# A minibinder against membrane-bound lytic murein transglycosylase F

The surface this binder covers on bacterial membrane-bound lytic murein transglycosylase F is a patchwork of helices and loops. It offers nonpolar side chains, exposed backbone and several positively charged arginines. The binder has 69 residues and meets it with an N-terminal loop and two helices.

Target sequence: MNAADRWDSLIQYWAEKVWPGTDWHLIKCQIRQESAFNPEAVSSCGAVGLMQIMPATGQHLGVSREKLFDPETNIKAGIAYLKQQYERFPEIPDCRERLKFALASYNGGRGYLNRAIASARKEDAPWQTWEGVKRHLESDDCSVSGKHPDHRQIIAYVDNIWNDYARLSVPLRERVRAAEQDGVNGP

Starting binder: MSKHWTEEQVDAEFEARLEEFKAFVEDFEEVYESGGGDSDEELELILEDIAEAAEILFLAQEERREMRR

Structure prediction before any mutation:
Amino acid sequence: MNAADRWDSLIQYWAEKVWPGTDWHLIKCQIRQESAFNPEAVSSCGAVGLMQIMPATGQHLGVSREKLFDPETNIKAGIAYLKQQYERFPEIPDCRERLKFALASYNGGRGYLNRAIASARKEDAPWQTWEGVKRHLESDDCSVSGKHPDHRQIIAYVDNIWNDYARLSVPLRERVRAAEQDGVNGP
Amino acid sequence: MSKHWTEEQVDAEFEARLEEFKAFVEDFEEVYESGGGDSDEELELILEDIAEAAEILFLAQEERREMRR
Repeated sequence: MNAADRWDSLIQYWAEKVWPGTDWHLIKCQIRQESAFNPEAVSSCGAVGLMQIMPATGQHLGVSREKLFDPETNIKAGIAYLKQQYERFPEIPDCRERLKFALASYNGGRGYLNRAIASARKEDAPWQTWEGVKRHLESDDCSVSGKHPDHRQIIAYVDNIWNDYARLSVPLRERVRAAEQDGVNGP
Repeated sequence: MSKHWTEEQVDAEFEARLEEFKAFVEDFEEVYESGGGDSDEELELILEDIAEAAEILFLAQEERREMRR
């Protein structure tokens, strides 16, 4: 088993306990993007561990700074935090799109995301999809107190995770679909 | 403990949390000023965001204060 698979049991277990019904492979893709599976990772901004949790976020979730280095504690807290972001977007009806918004919010902050959605809504753009909202992240209309987060970093974060996840899912879905076709139509 | 955190990192987190808090306050003001009688539910959701952001901002400020000691 390679280093990328080292945490699979913990990811699967805590995804089921914290967020039943969530595909733990999405969380694994997020961990790859966040830390490359290094539980000792510390970003230039001070984010810690497998899911790159900022200390103040961790404390808000009931996790001390020191415990953020523990793989199990970090995974549990990170899934809880992503679930919280997901729950704050009830206006996005498609669960796949809502997951992309949750990922964007996890990385870039919910306030910035909310303003991008509002900008898209004002222009009658497709604001309930990630593709529709993405171009509004670039707009000066989304500035907060004269500041504008790095929209390219947020977009790359979400798109890299989702594309990685989609590549894992497509072979499985295609195999299931092909098996059903073969049972009816044959090769 | 601060073995993996610098003053610059603690300050950066505080600044990020301050921006998030400001974003929610601005969102509240916009909805309040432009909303009719039907904006109460939206305002209450933003107030929840403000409350959470304020708590996290307070925790980030505590880290800054402890770093100076």

Every structure and binding outcome here comes from computation, not experiment. Each step makes one or two swaps in the incumbent, the best design so far, and only improvements are carried forward. Swaps always name binder residues.

## The first helix and the N-terminal loop

Consider F24T. Does it raise, lower or preserve predicted binding? It lowers it. The binder's Phe24 lies against the target's Arg110 and Gly111, whereas the smaller threonine finds no lasting contact. Salt bridges to the target's Arg110 and Arg115 also go, suggesting that the ring helps seat the surrounding interface.

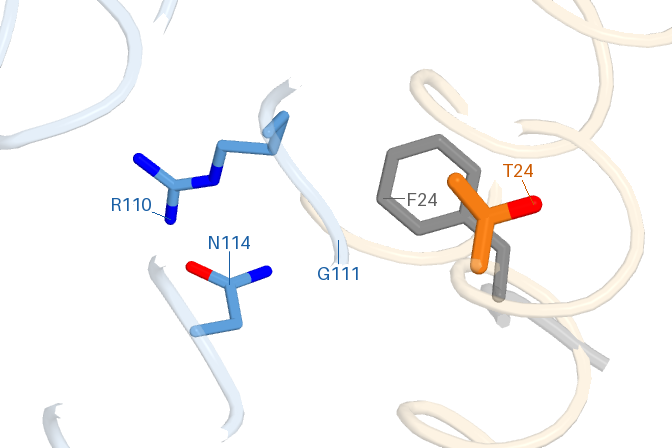
F24T beside target Arg110, Gly111 and Asn114, with the old side chain gray, the new one orange and target residues blue. These views use one predicted model apiece and draw its polar contacts as dashes; the text counts only contacts that most of the models share.

Is the Q9R/E20H version a better binder than the incumbent? No, it is predicted to be poorer. The binder's Gln9 hydrogen-bonds to the backbone of target Ser43 and Ser44, while its Glu20 grazes target Arg110 and Gly111. The variant cannot be placed reliably, and neither swap can be blamed alone.

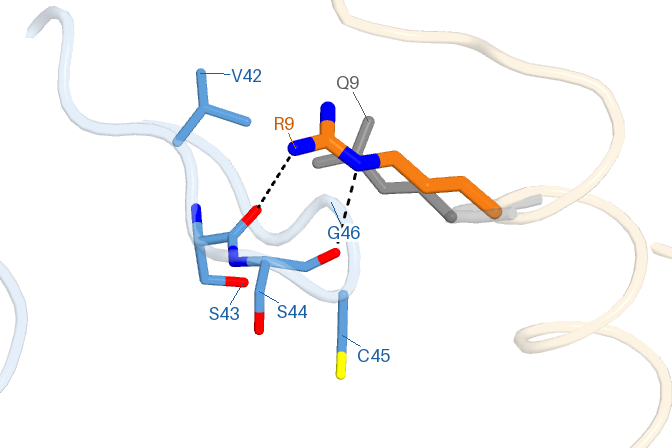
Q9R with the target loop from Val42 to Gly46.

Is H4Y expected to raise, lower or preserve binding? It should preserve it. The binder's His4 has no steady partner. Tyrosine reaches the target's Phe69, but that contact apparently adds little, and histidine stays.

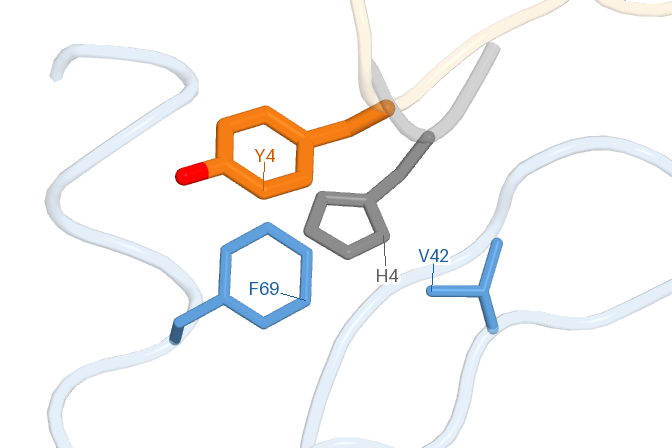
H4Y with target Val42 and Phe69.

Does H4N/E30V compromise recognition of the target? Yes, predicted recognition suffers. Neither the loop position nor the first-helix position holds the target steadily, before or after. The binder's Glu63 stops resting against target Arg65, but the contacts offer no clear explanation.

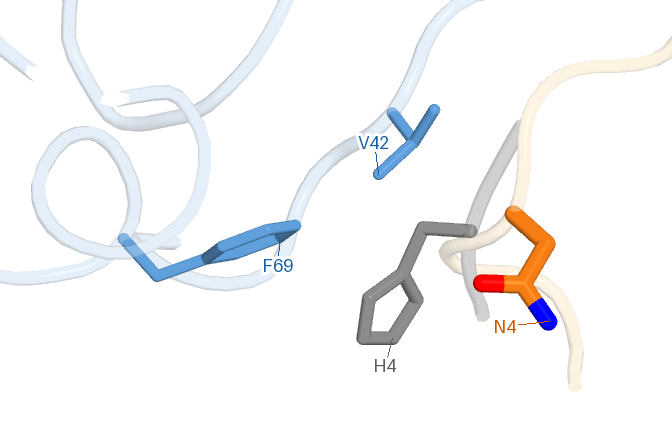
H4N with target Val42 and Phe69.

Where does M1D stand relative to the incumbent? It is level in predicted binding and is not kept. Aspartate gives up the contact between the binder's Met1 and target Glu66, and binder Glu52 loses its salt bridge to target Arg110. Neither seems essential.

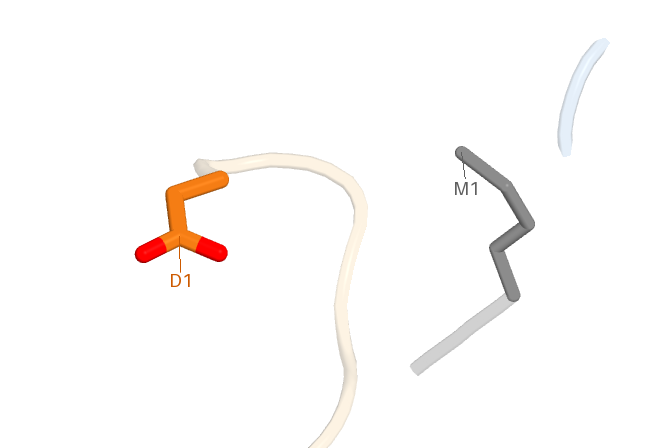
M1D, with the old binder laid onto the new pose and no target residue near enough to draw.

Consider W5Q. What happens to modelled binding? It falls. In the binder's loop, Trp5 nestles among target Gly46, Val48, Pro55, Arg65 and Phe69 and hydrogen-bonds to the Gly46 backbone. Glutamine retains only Arg65, probably because it cannot match the broad nonpolar face of the indole ring.

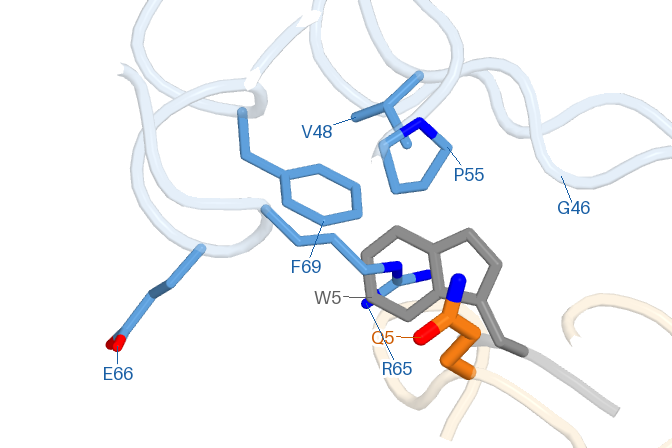
W5Q with target Gly46, Val48, Pro55, Arg65 and Phe69.

## The second helix

Does L59F make a better binder than the incumbent? Yes, it is predicted to, and it becomes the new incumbent. The binder's Leu59 touches target Gln59 and His60. Phenylalanine keeps both and extends to target Ala56. This wider reach may outweigh the loss of a hydrogen bond between binder Glu52 and target His60.

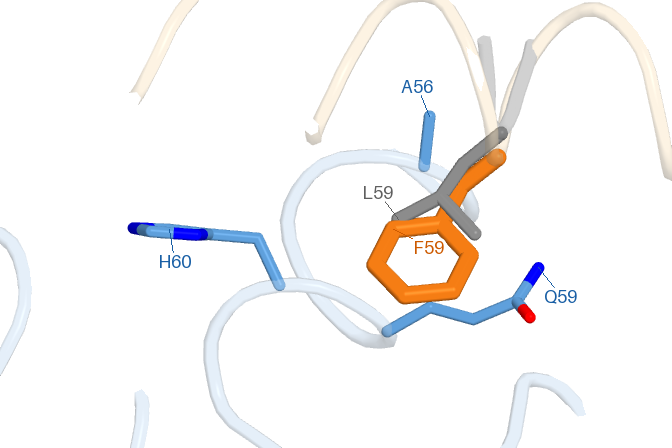
L59F with target Ala56, Gln59 and His60.

Does D49N raise, lower or preserve binding? The prediction is that it lowers it. The binder's Asp49 forms salt bridges with target Arg88 and Arg110. Asparagine, similar in size but neutral, reduces both to hydrogen bonds, so the negative charge is probably what counts between these arginines.

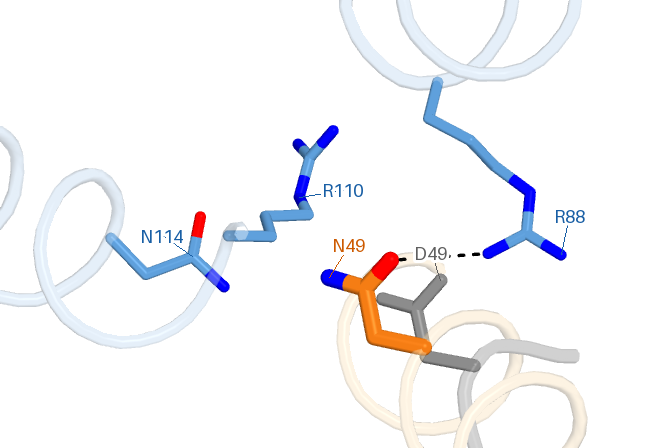
D49N with target Arg88, Arg110 and Asn114.

Does E48D compromise recognition? No, computed recognition is about the same, and the incumbent stands. Both acids merely brush the target's Arg88, so shortening the side chain seems to put little at stake.

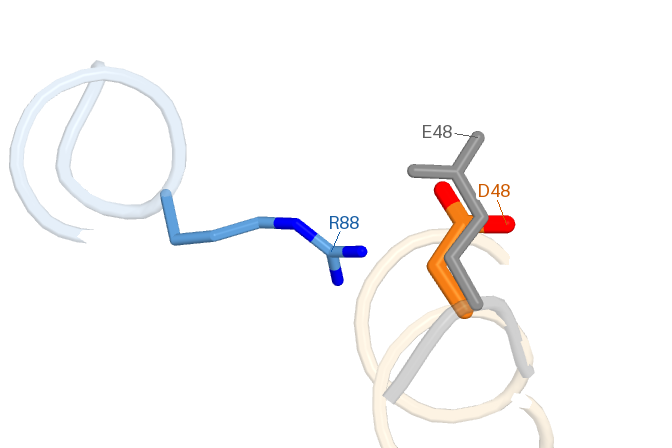
E48D with target Arg88.

Where does F59N stand against the incumbent? The two are level in predicted binding, so the binder keeps Phe59. Asparagine loses target His60 but still touches Ala56 and Gln59, adding a hydrogen bond to the Ala56 backbone. Reaching Ala56, which leucine does not do, may matter more than having a ring.

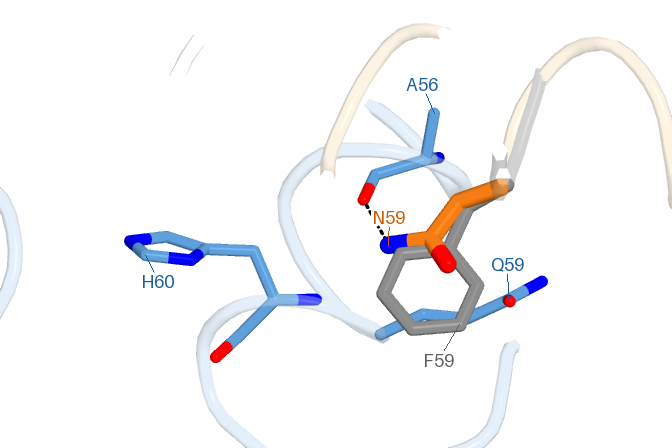
F59N with target Ala56, Gln59 and His60.

## Around the target's arginines

Consider D27E/F58S. Does it raise, lower or preserve predicted binding? It preserves it, and neither swap is adopted. The binder's Asp27 forms a salt bridge with target Arg115, while the longer glutamate hydrogen-bonds to target Asn114 instead, perhaps a fair trade. Binder position 58 has no lasting contact as either phenylalanine or serine.

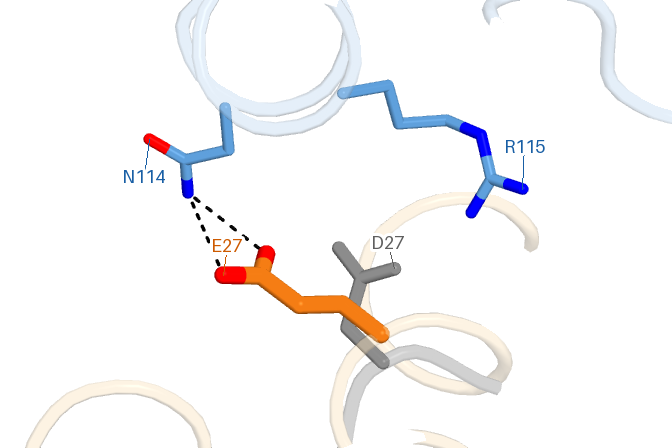
D27E with target Asn114 and Arg115.

Is the E52T version a better binder? No, it is predicted to be on par, and the incumbent remains. On the binder's second helix, Glu52 leans on target His60 and pairs with Arg88, whereas threonine scarcely reaches either. A new contact between binder Leu45 and target Pro90 may compensate.

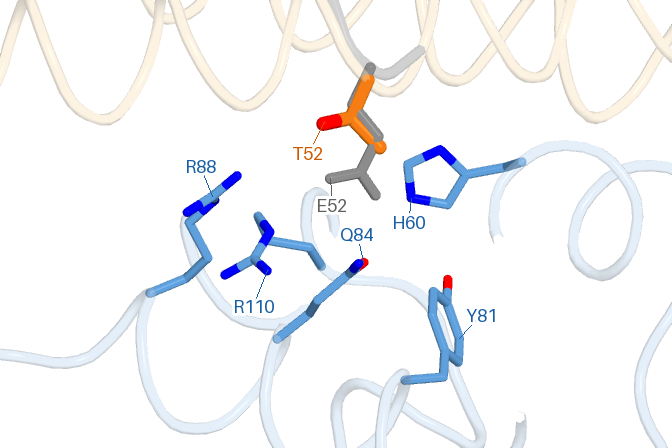
E52T with target His60, Tyr81, Gln84, Arg88 and Arg110.

Is S2D expected to raise, lower or preserve binding? It should preserve it, so serine stays. The binder's Ser2 only skims target Arg65 and Glu66, and aspartate makes no steady contact. The tip of the loop appears to contribute little.

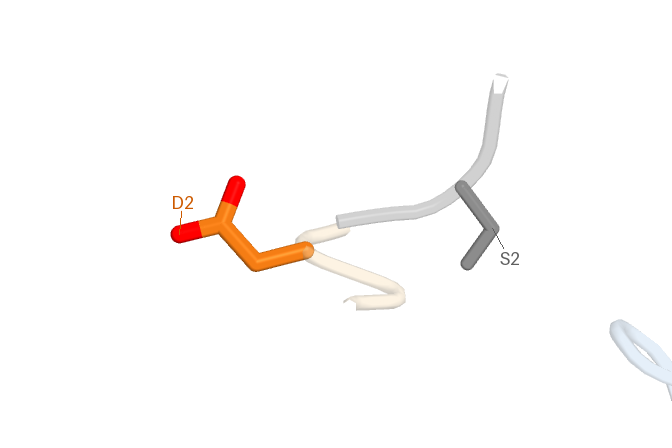
S2D, with the old binder laid onto the new pose and no target residue near enough to draw.

Does A23K compromise recognition? Yes, modelled recognition is poorer. On the binder's first helix, Ala23 touches target Val144, and its backbone hydrogen-bonds to target Arg115. Lysine loses that bond and brings a positive charge close to the arginine, so repulsion is a likely cause.

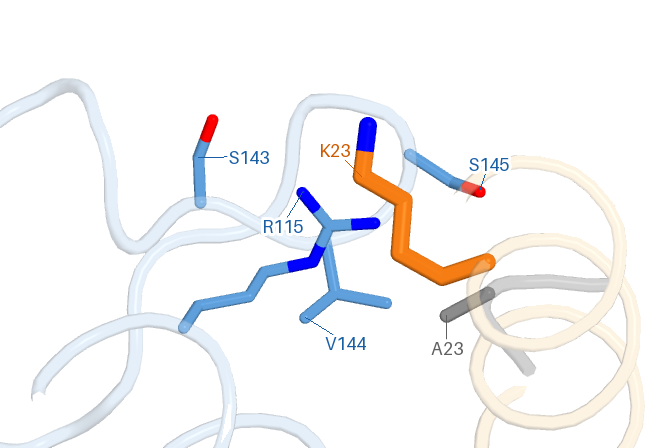
A23K with target Arg115, Ser143, Val144 and Ser145.

Where does E52W stand relative to the incumbent? It is level in computed binding and is set aside. Tryptophan exchanges glutamate's contacts with target His60 and Arg88 for a place against target Tyr81 and Arg110. With three very different side chains faring alike, this position looks tolerant.

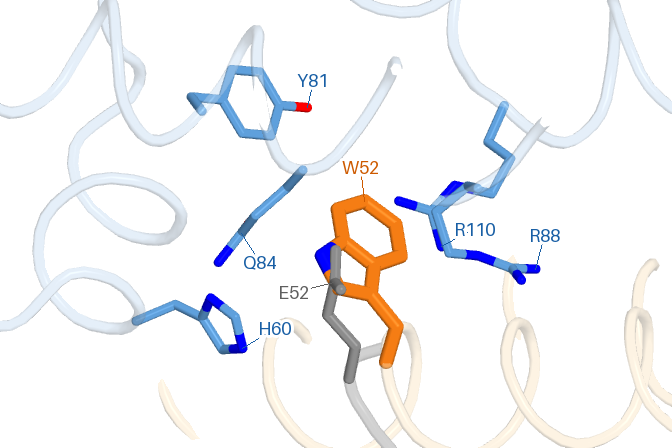
E52W with target His60, Tyr81, Gln84, Arg88 and Arg110.

## The contact face of the first helix

Consider E13V. What happens to predicted binding? It drops sharply. The binder's Glu13 lies against target Met54 and hydrogen-bonds to the backbone of target Ala56. Valine is short and cannot make that bond, a plausible cause, though the variant's position on the target is too uncertain to confirm it.

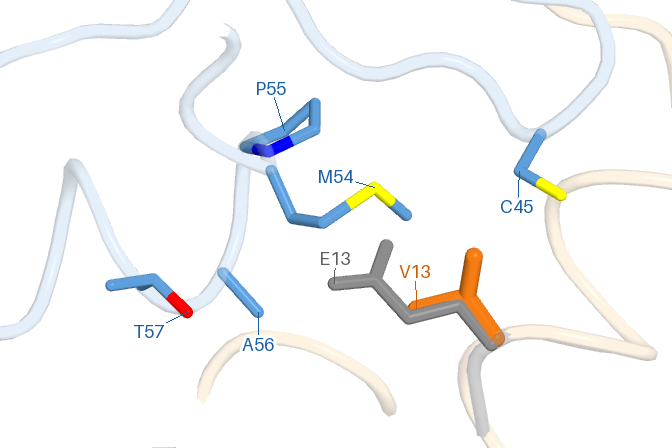
E13V laid onto the earlier design's pose, with target Cys45, Met54, Pro55, Ala56 and Thr57.

Is the Q9V/E19G version a better binder than the incumbent? Yes, it is predicted to be, and both swaps are carried forward. The binder's Gln9 hydrogen-bonds to the backbone of target Ser44, whereas valine sits against Cys45, a suitable nonpolar partner. Binder Glu19 only grazes target Val144 and Ser145, and glycine just brushes Val144. The valine contact may help, but neither swap is tested alone.

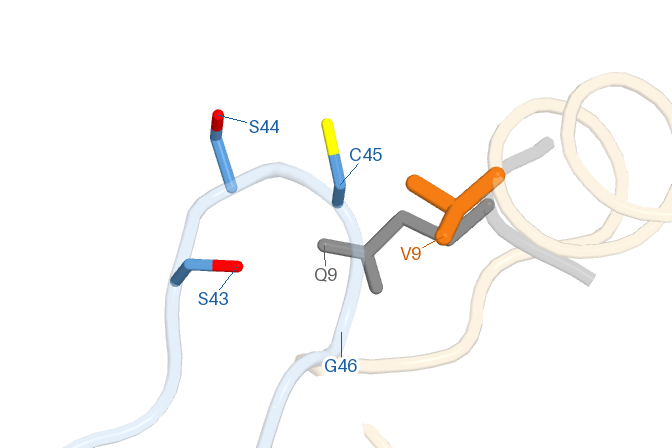
Q9V with target Ser43, Ser44, Cys45 and Gly46.

Does E26Q raise, lower or preserve predicted binding? It raises it, giving a new incumbent. The binder's Glu26 forms a salt bridge with target Arg115, while neutral glutamine simply rests against it. Meanwhile, binder Glu20 gains contact with target Gly111 and a hydrogen bond to the Tyr112 backbone, and binder Lys22 meets target Val144. These gains may more than repay the lost bridge.

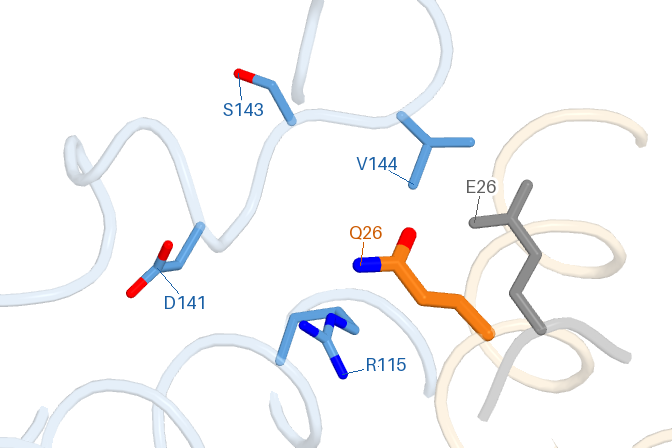
E26Q with target Arg115, Asp141, Ser143 and Val144.

## The whole interface

The best design carries Q9V/E19G/E26Q/L59F. It is predicted to bind far better than the starting binder, and its interface is modelled with confidence.

Final binder: MSKHWTEEVVDAEFEARLGEFKAFVQDFEEVYESGGGDSDEELELILEDIAEAAEILFFAQEERREMRR

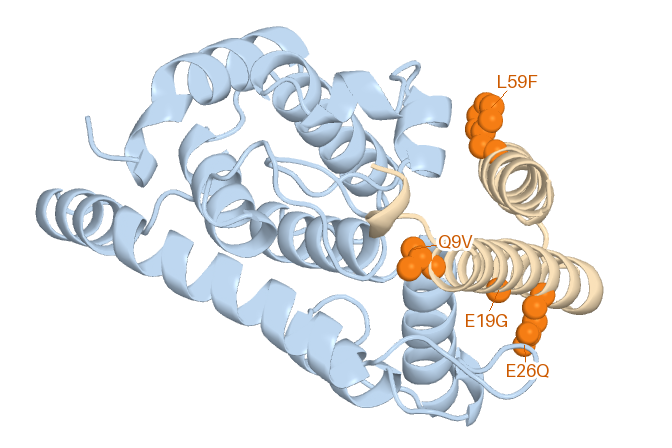
The final complex, with the target pale blue, the binder pale orange and side chains that differ from the start as orange spheres.

The predictions favor large aromatics at two binder positions: Trp5 in the patch around target Val48, Pro55 and Phe69, and Phe24 against target Arg110 and Gly111. They also favor two binder acids, Glu13 beside target Met54 and Asp49 between target Arg88 and Arg110.

At binder position 59, they prefer a side chain that reaches target Ala56, whether phenylalanine or asparagine. Val9 and Gly19 are favored as a pair. Beside target Arg115, neutral glutamine suits binder position 26, while the binder's Asp27 and Glu30 supply the salt bridges. Binder positions 1, 2, 48 and 52 tolerate the swaps tried.

The predictions argue against shrinking the binder's Trp5 or Phe24, neutralizing its Asp49, placing a positive charge at its position 23 and, most strongly, trading its Glu13 for valine.